# Substitutions in a minibinder against a radical SAM core domain-containing protein

The target was a radical SAM core domain-containing protein from the Terrabacteria group.

Target sequence: MKTEKKFSLGRIYYPVKTLGPGNRVGIWMNGCNRGCAGCISPELQHYDASKEITVKELMLMIHRIQYPIEGFTISGGEPFYNPDALNEIVQSLADVCDDILIYTGYTIEELRLQENEAINTVLNTCAALIDGSYIKELNDNRGLRGSSNQKCLIFKYQDKYKGIETADRALQNVMYGNKVLTIGIPQGDINL

Starting binder sequence: SKKRTLYMIDVDVEKLPTTKEEAKKVLDKLKDKLGIPPGSKVIISFVNKNGKTIFYTFRLKKN

Predicted structure:
Amino acid sequence: MKTEKKFSLGRIYYPVKTLGPGNRVGIWMNGCNRGCAGCISPELQHYDASKEITVKELMLMIHRIQYPIEGFTISGGEPFYNPDALNEIVQSLADVCDDILIYTGYTIEELRLQENEAINTVLNTCAALIDGSYIKELNDNRGLRGSSNQKCLIFKYQDKYKGIETADRALQNVMYGNKVLTIGIPQGDINL
Amino acid sequence: SKKRTLYMIDVDVEKLPTTKEEAKKVLDKLKDKLGIPPGSKVIISFVNKNGKTIFYTFRLKKN
Repeated sequence: MKTEKKFSLGRIYYPVKTLGPGNRVGIWMNGCNRGCAGCISPELQHYDASKEITVKELMLMIHRIQYPIEGFTISGGEPFYNPDALNEIVQSLADVCDDILIYTGYTIEELRLQENEAINTVLNTCAALIDGSYIKELNDNRGLRGSSNQKCLIFKYQDKYKGIETADRALQNVMYGNKVLTIGIPQGDINL
Repeated sequence: SKKRTLYMIDVDVEKLPTTKEEAKKVLDKLKDKLGIPPGSKVIISFVNKNGKTIFYTFRLKKN
């Protein structure tokens, strides 16, 4: 009983090197029901219906990538904003590569407490989860988490993800003629 | 107080760098406009004429 789920796509980009190990496809989903003032990607909080696509359409974009995909990173506003769509995305991506890293503003405890079958299936499928709200004052400039209250939960590929909690962050600046797309976890204001 | 992990801005660069030295000059020219703080590890990347993505990595000086 599969339906063709829709979601609002903020951006897709390959290759991303600054949000997980290897050459990854980055997928940023629009929409957030958390409304965080310190949100790490505040421009993606609104669900933009003009950017709605189906999961089938996303997979057509993925299958056009002619270079090796070493993983997927899902971020955006809040990927768990629509857990049914997120689950269909994650299951479809896993057929291509099951190294799937998800950024969420919920803690894993909050996600489990919802007792939602789609959420649990996502958590059982993904390779890694970076959970918890971004808190600017706790941004310690370390690893792929945005702030120190967030957990880096590694479920698969432990050797590949070794050191992500302490890794030196980078900002990837992709040049397109007269435009630059910047991808990464920003530096905090903490003096070192 | 707002932070971004993904954004696009217009820049004044007429051609893609072909060496790491050229990429560093581009970075130095643009770092303030791009909002890149001192001390950052930075990758400059682009797709070359052969369709391959090129990466140059730098560490900016701290103030």

All structures and outcomes described here were predicted by computation, and none was measured in the laboratory.

## Trial 1: I9L+F46W

In the starting binder, the first parent sequence, I9 on the first strand formed a backbone hydrogen bond with target V180, while F46 on the second grazed target M175. The predicted effect of I9L+F46W was to reduce binding, and it was discarded. L9 added contact with target L192 and W46 remained peripheral, so the contacts did not explain the loss.

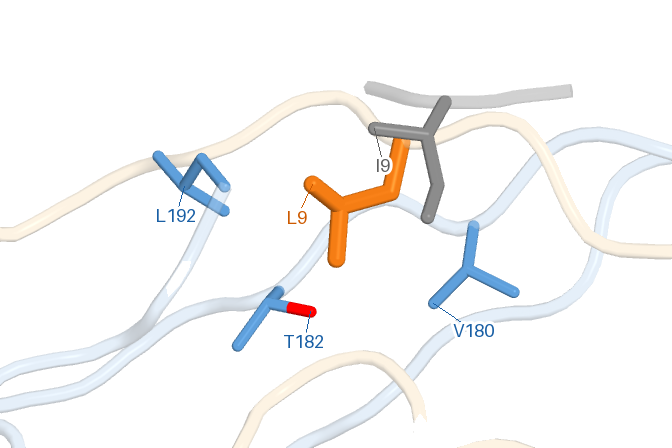
I9L near target V180, T182 and L192, with the old side chain gray, the new one orange and target residues blue. Dashes in these pictures mark polar contacts in a single prediction; the text counts only contacts that most of the models share.

## Trial 2: V11I

Binder loop residue V11 bonded through its backbone to target N178 and rested against V180. The V11I form was predicted to grip about as tightly as the parent sequence and was not retained. Isoleucine made the same contacts, suggesting that its extra carbon added little.

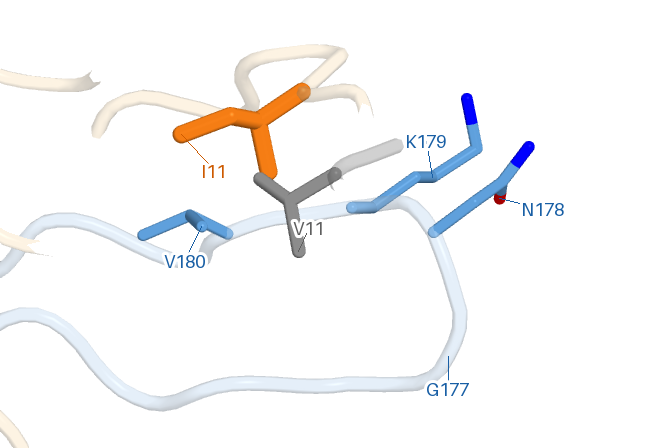
V11I beside target G177, N178, K179 and V180.

## Trial 3: K2N+I9T

K2, in the binder's N-terminal loop, brushed target A37, and I9 paired with the backbone of target V180. K2N+I9T boosted predicted affinity and entered the parent sequence. N2 lay against target Y103, while T9 preserved the pairing with a more polar side chain suited to strands. Either could have supplied the gain.

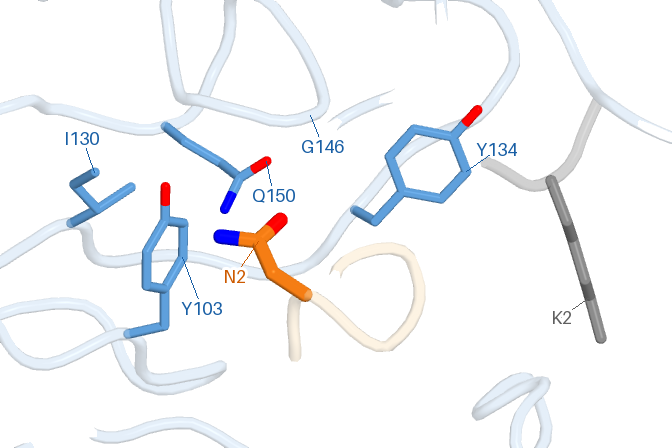
K2N near target Y103, Y134 and G146, with the old binder laid onto the new pose.

## Trial 4: K3E+T9I

Binder loop residue K3 had no stable partner, whereas T9 bonded to target V180. In the model, K3E+T9I sharply reduced binding, and it was rejected. E3 found no partner, I9 reached target L192, and binder L34 lost its backbone bond to target N191. Together with trial 1, this hinted that hydrophobic side chains suited position 9 poorly, although neither trial isolated that effect.

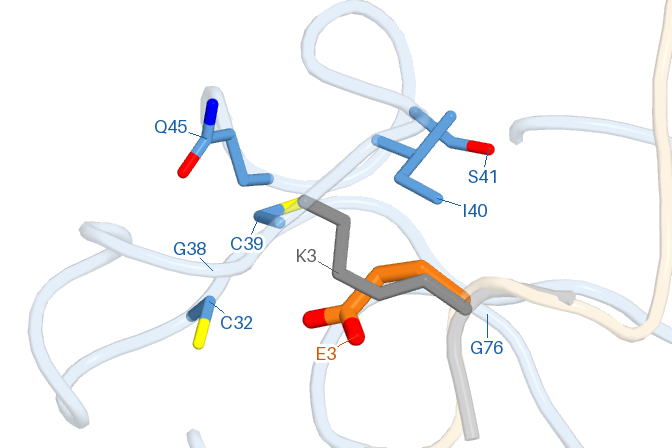
K3E near target C39, I40 and S41.

## Trial 5: I43F+R59E

The binder's second-strand I43 paired with target L171 and N173 and touched Q172; its third-strand R59 formed a salt bridge with target D168. The I43F+R59E form was predicted to grip less tightly and was dropped. F43 kept the pairing and reached target T18, but E59 lost the bridge, a plausible cost of placing an acid near another acid.

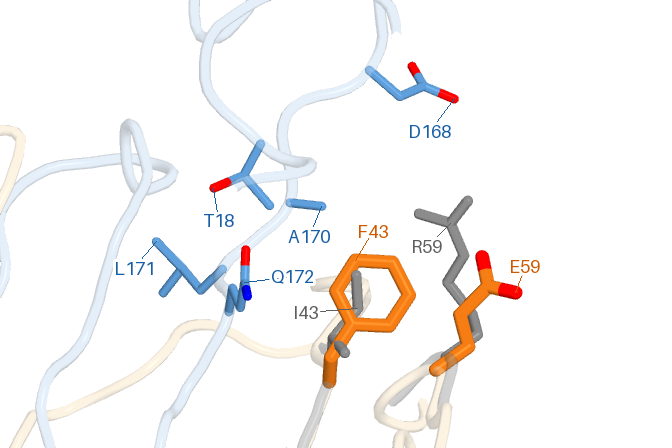
I43F+R59E with target T18, D168, L171 and Q172.

## Trial 6: V42D+T53D

On the binder's second and third strands, V42 lightly contacted target L171 and N173, and T53 skimmed target Y13 and P15. V42D+T53D severely compromised computed affinity and was rejected. The binder adopted a different pose, with D42 hydrogen-bonded to target N173 and D53 to target Y13. These bonds may not have repaid the cost of stripping water from the carboxylates.

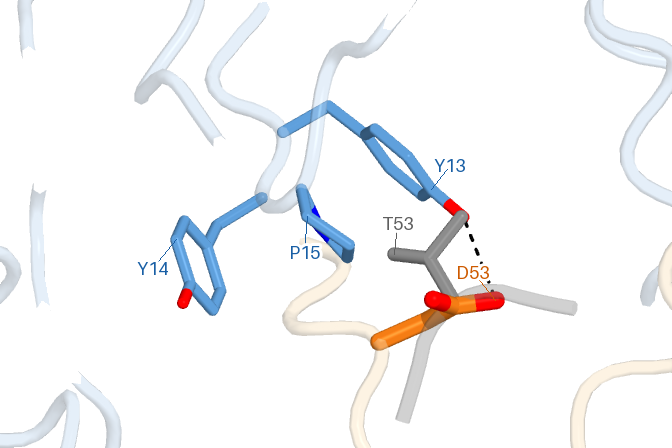
T53D near target Y13, Y14 and P15, with the old binder laid onto the new pose.

## Trial 7: Y7R

Y7, on the binder's first strand, paired with target T182 and also lay against P186, I190 and L192. The predicted effect of Y7R was to improve binding, and it was carried forward. R7 kept the backbone bond and the L192 contact, while binder V11 gained contact with target N178 and K179. Arginine may have suited the nearby acidic target E43, although no salt bridge appeared.

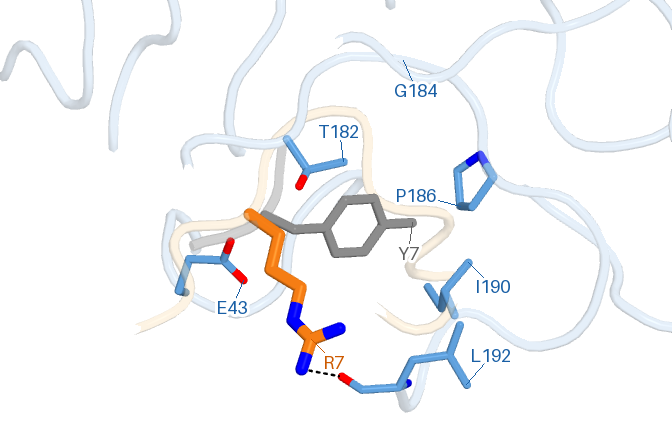
Y7R among target E43, T182, P186, I190 and L192.

## Trial 8: K3D+T5I

Binder K3 now contacted target Y134, G146, I185 and P186, while first-strand T5 hydrogen-bonded to target W28, S41, S75 and G184. The K3D+T5I form gripped more tightly in the model and became the parent sequence. D3 made only glancing contacts; I5 kept the G184 backbone bond and nestled against target L19, Y103 and I185. Hydrophobic burial may have outweighed the lost polar bonds, but the substitutions were not separated.

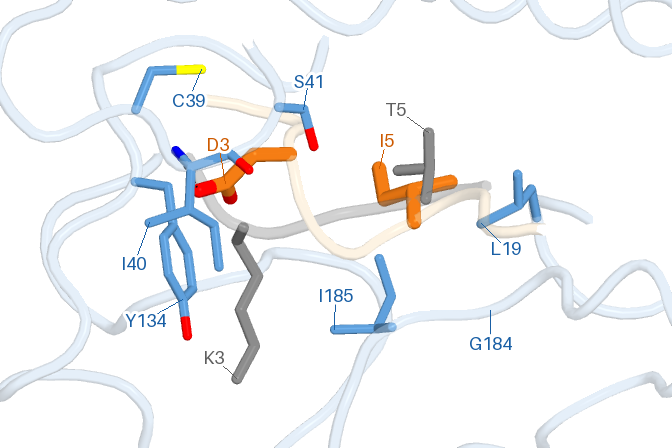
K3D+T5I with target L19, I40, Y134, G184 and I185.

## Trial 9: M8E+V13I

The binder's first-strand M8 lay against target Y176, K179 and L181, and its loop residue V13 against target M175. M8E+V13I boosted predicted affinity and was adopted. E8 formed salt bridges with target R11 and K179 and a hydrogen bond with Y176, while I13 stayed on M175. Charge complementarity was the likelier explanation, though I13 may have contributed.

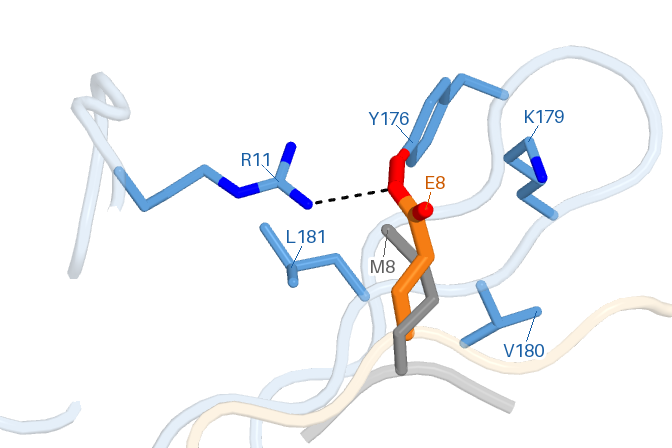
M8E beside target R11, Y176, K179 and L181.

## Trial 10: G35D

Binder loop residue G35 grazed target I190, N191 and L192. G35D did essentially nothing to predicted binding, leaving the parent sequence unchanged. D35 had no steady partner and presumably faced solvent; binder I5 and P37 lost contact with target I190 at no evident cost.

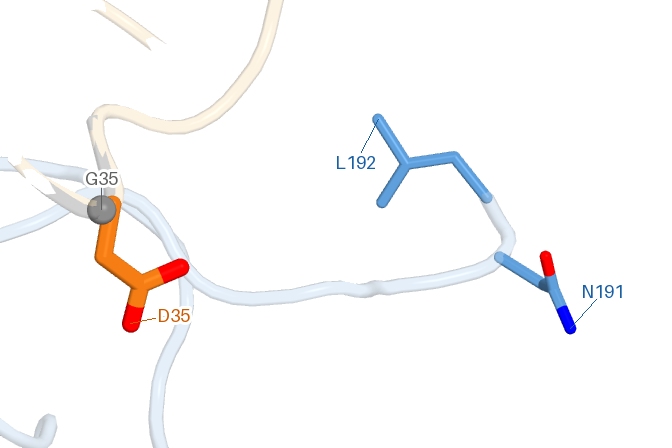
G35D near target N191 and L192.

## Trial 11: E8I+L34M

Binder E8 engaged target R11, Y176 and K179, while L34 in the binder's helix touched target V180. The E8I+L34M form was predicted to grip far less tightly and was discarded. M34 kept its contact, but I8 merely rested against target K179 and L181. Losing the salt bridges and hydrogen bond probably drove the decline.

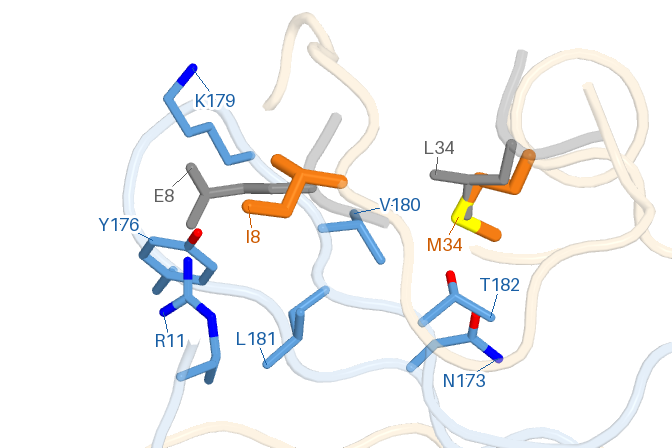
E8I+L34M with target R11, Y176, K179, V180 and L181.

## Trial 12: R7H+S45Y

Binder R7 paired with target T182, while second-strand S45 paired with target N173 and M175 and hydrogen-bonded to Q172. R7H+S45Y greatly compromised modelled affinity and was rejected. The backbone bonds survived and H7 touched target L192, but Y45 exchanged the serine's hydrogen bond for packing against target K17, Q172 and V174. Either tyrosine's bulk or the loss of arginine's charge could have been responsible.

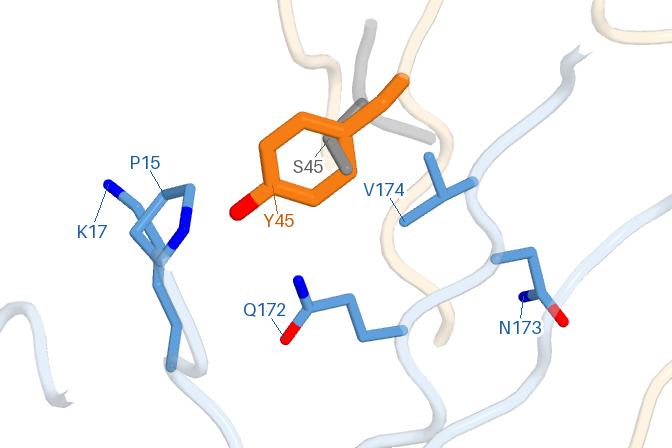
S45Y near target K17, Q172, N173 and V174.

## Trial 13: L6I+E8D

On the binder's first strand, L6 sat against target R11, W28, L181 and I183, and E8 bridged target R11 and K179. The computed effect of L6I+E8D on binding was negligible, and it was not retained. I6 kept the same neighbours, while the shorter D8 held target R11 and Y176 but lost K179. Preserving hydrophobic and acidic character, respectively, apparently sufficed.

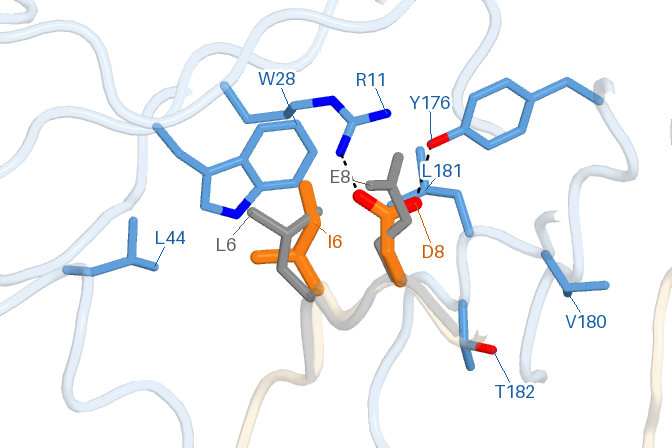
L6I+E8D with target R11, W28, Y176 and L181.

## Trial 14: E8I+T9I

Binder E8 bonded to target R11, Y176 and K179, and neighbouring T9 to target V180. The E8I+T9I form gripped far less tightly in the prediction and was dropped. I9 maintained the backbone pairing, but I8 again forfeited the polar network. The agreement with trial 11 supported an acid at position 8, although I9 may have added to the loss.

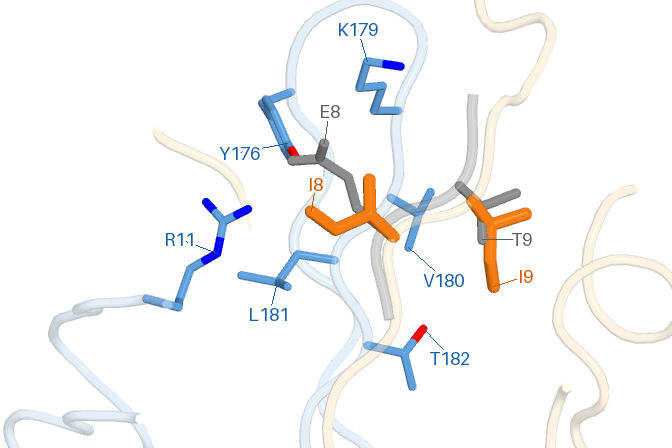
E8I+T9I beside target R11, Y176, K179 and V180.

## Trial 15: L6Y+F55Y

Binder L6 contacted target R11, W28, L181 and I183, while third-strand F55 covered target P15 and K17. L6Y+F55Y compromised predicted affinity and was set aside. Y6 hydrogen-bonded to target R11 and reached L44 but left I183, and Y55 lost target P15. The larger, more polar side chains may have fitted these nonpolar surfaces less well.

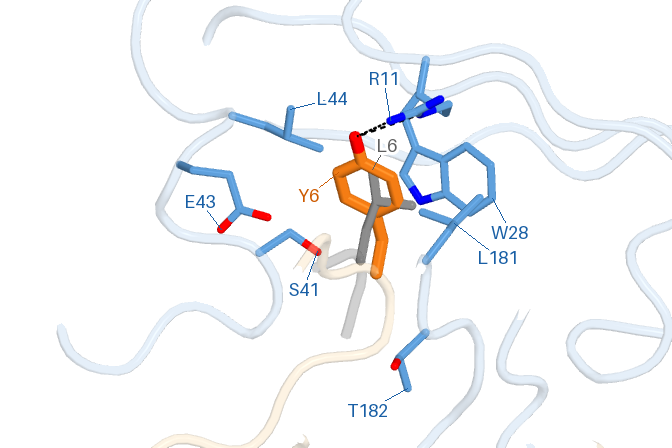
L6Y among target R11, W28, L44 and L181.

## Trial 16: I5L+S45Y

Binder I5 now touched target I40, T182, I183, G184 and I190, and S45 bonded to target Q172, N173 and M175. The predicted effect of I5L+S45Y was a large reduction in binding, and it was rejected. Backbone pairing persisted, but L5 packed against only I40 and T182, and Y45 again lost the Q172 hydrogen bond. The parallel with trial 12 implicated tyrosine, without excluding a cost from leucine.

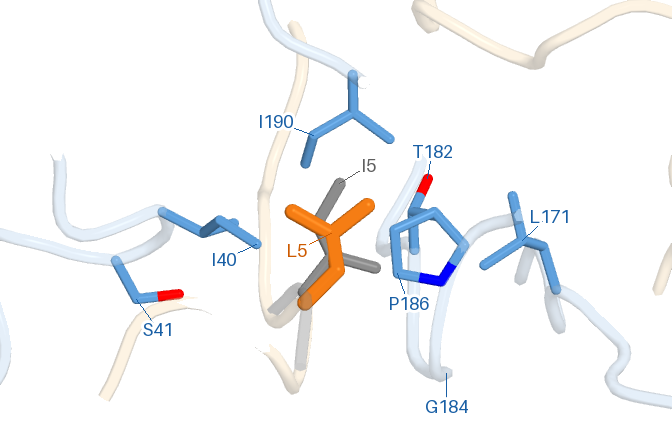
I5L near target I40, T182, G184 and I190.

## K2N+K3D+T5I+Y7R+M8E+I9T+V13I

The best design emerged from trial 9 and included the substitutions of trials 3, 7 and 8. It was predicted to bind far better than the starting binder, with a confidently modelled interface.

Final binder sequence: SNDRILRETDVDIEKLPTTKEEAKKVLDKLKDKLGIPPGSKVIISFVNKNGKTIFYTFRLKKN

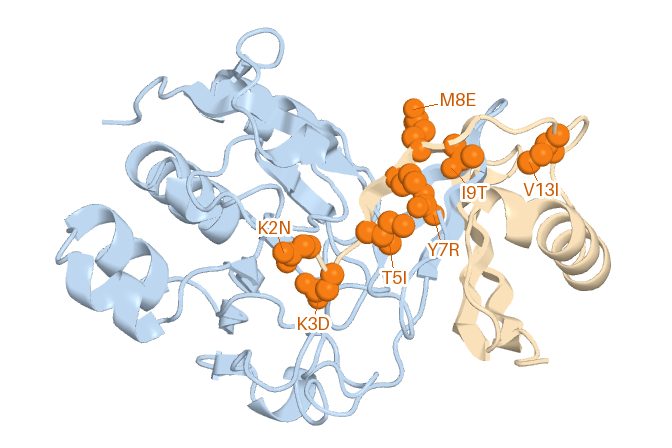
The final complex, with the target pale blue, the binder pale orange and side chains that differ from the start as orange spheres.

The predictions favored a binder that paired its first strand and adjoining loop with target N178, V180, T182 and G184, and its second strand with target L171, N173 and M175. Along the first strand, they favored isoleucine at position 5, an aliphatic residue at 6, arginine at 7, threonine at 9 and an acid at 8 facing target R11, Y176 and K179. The best design also placed N2 and D3 against target Y134, hydrophobic residues 13, 26, 44 and 46 around target M175, F55 on target P15, and R59 opposite target D168.

Because most substitutions came in pairs, individual preferences remained inferences. With that caveat, the predictions argued against hydrophobic residues at binder positions 8 and 9, tyrosine at 45, tyrosines together at 6 and 55, aspartates together at 42 and 53, and charge reversal at 59.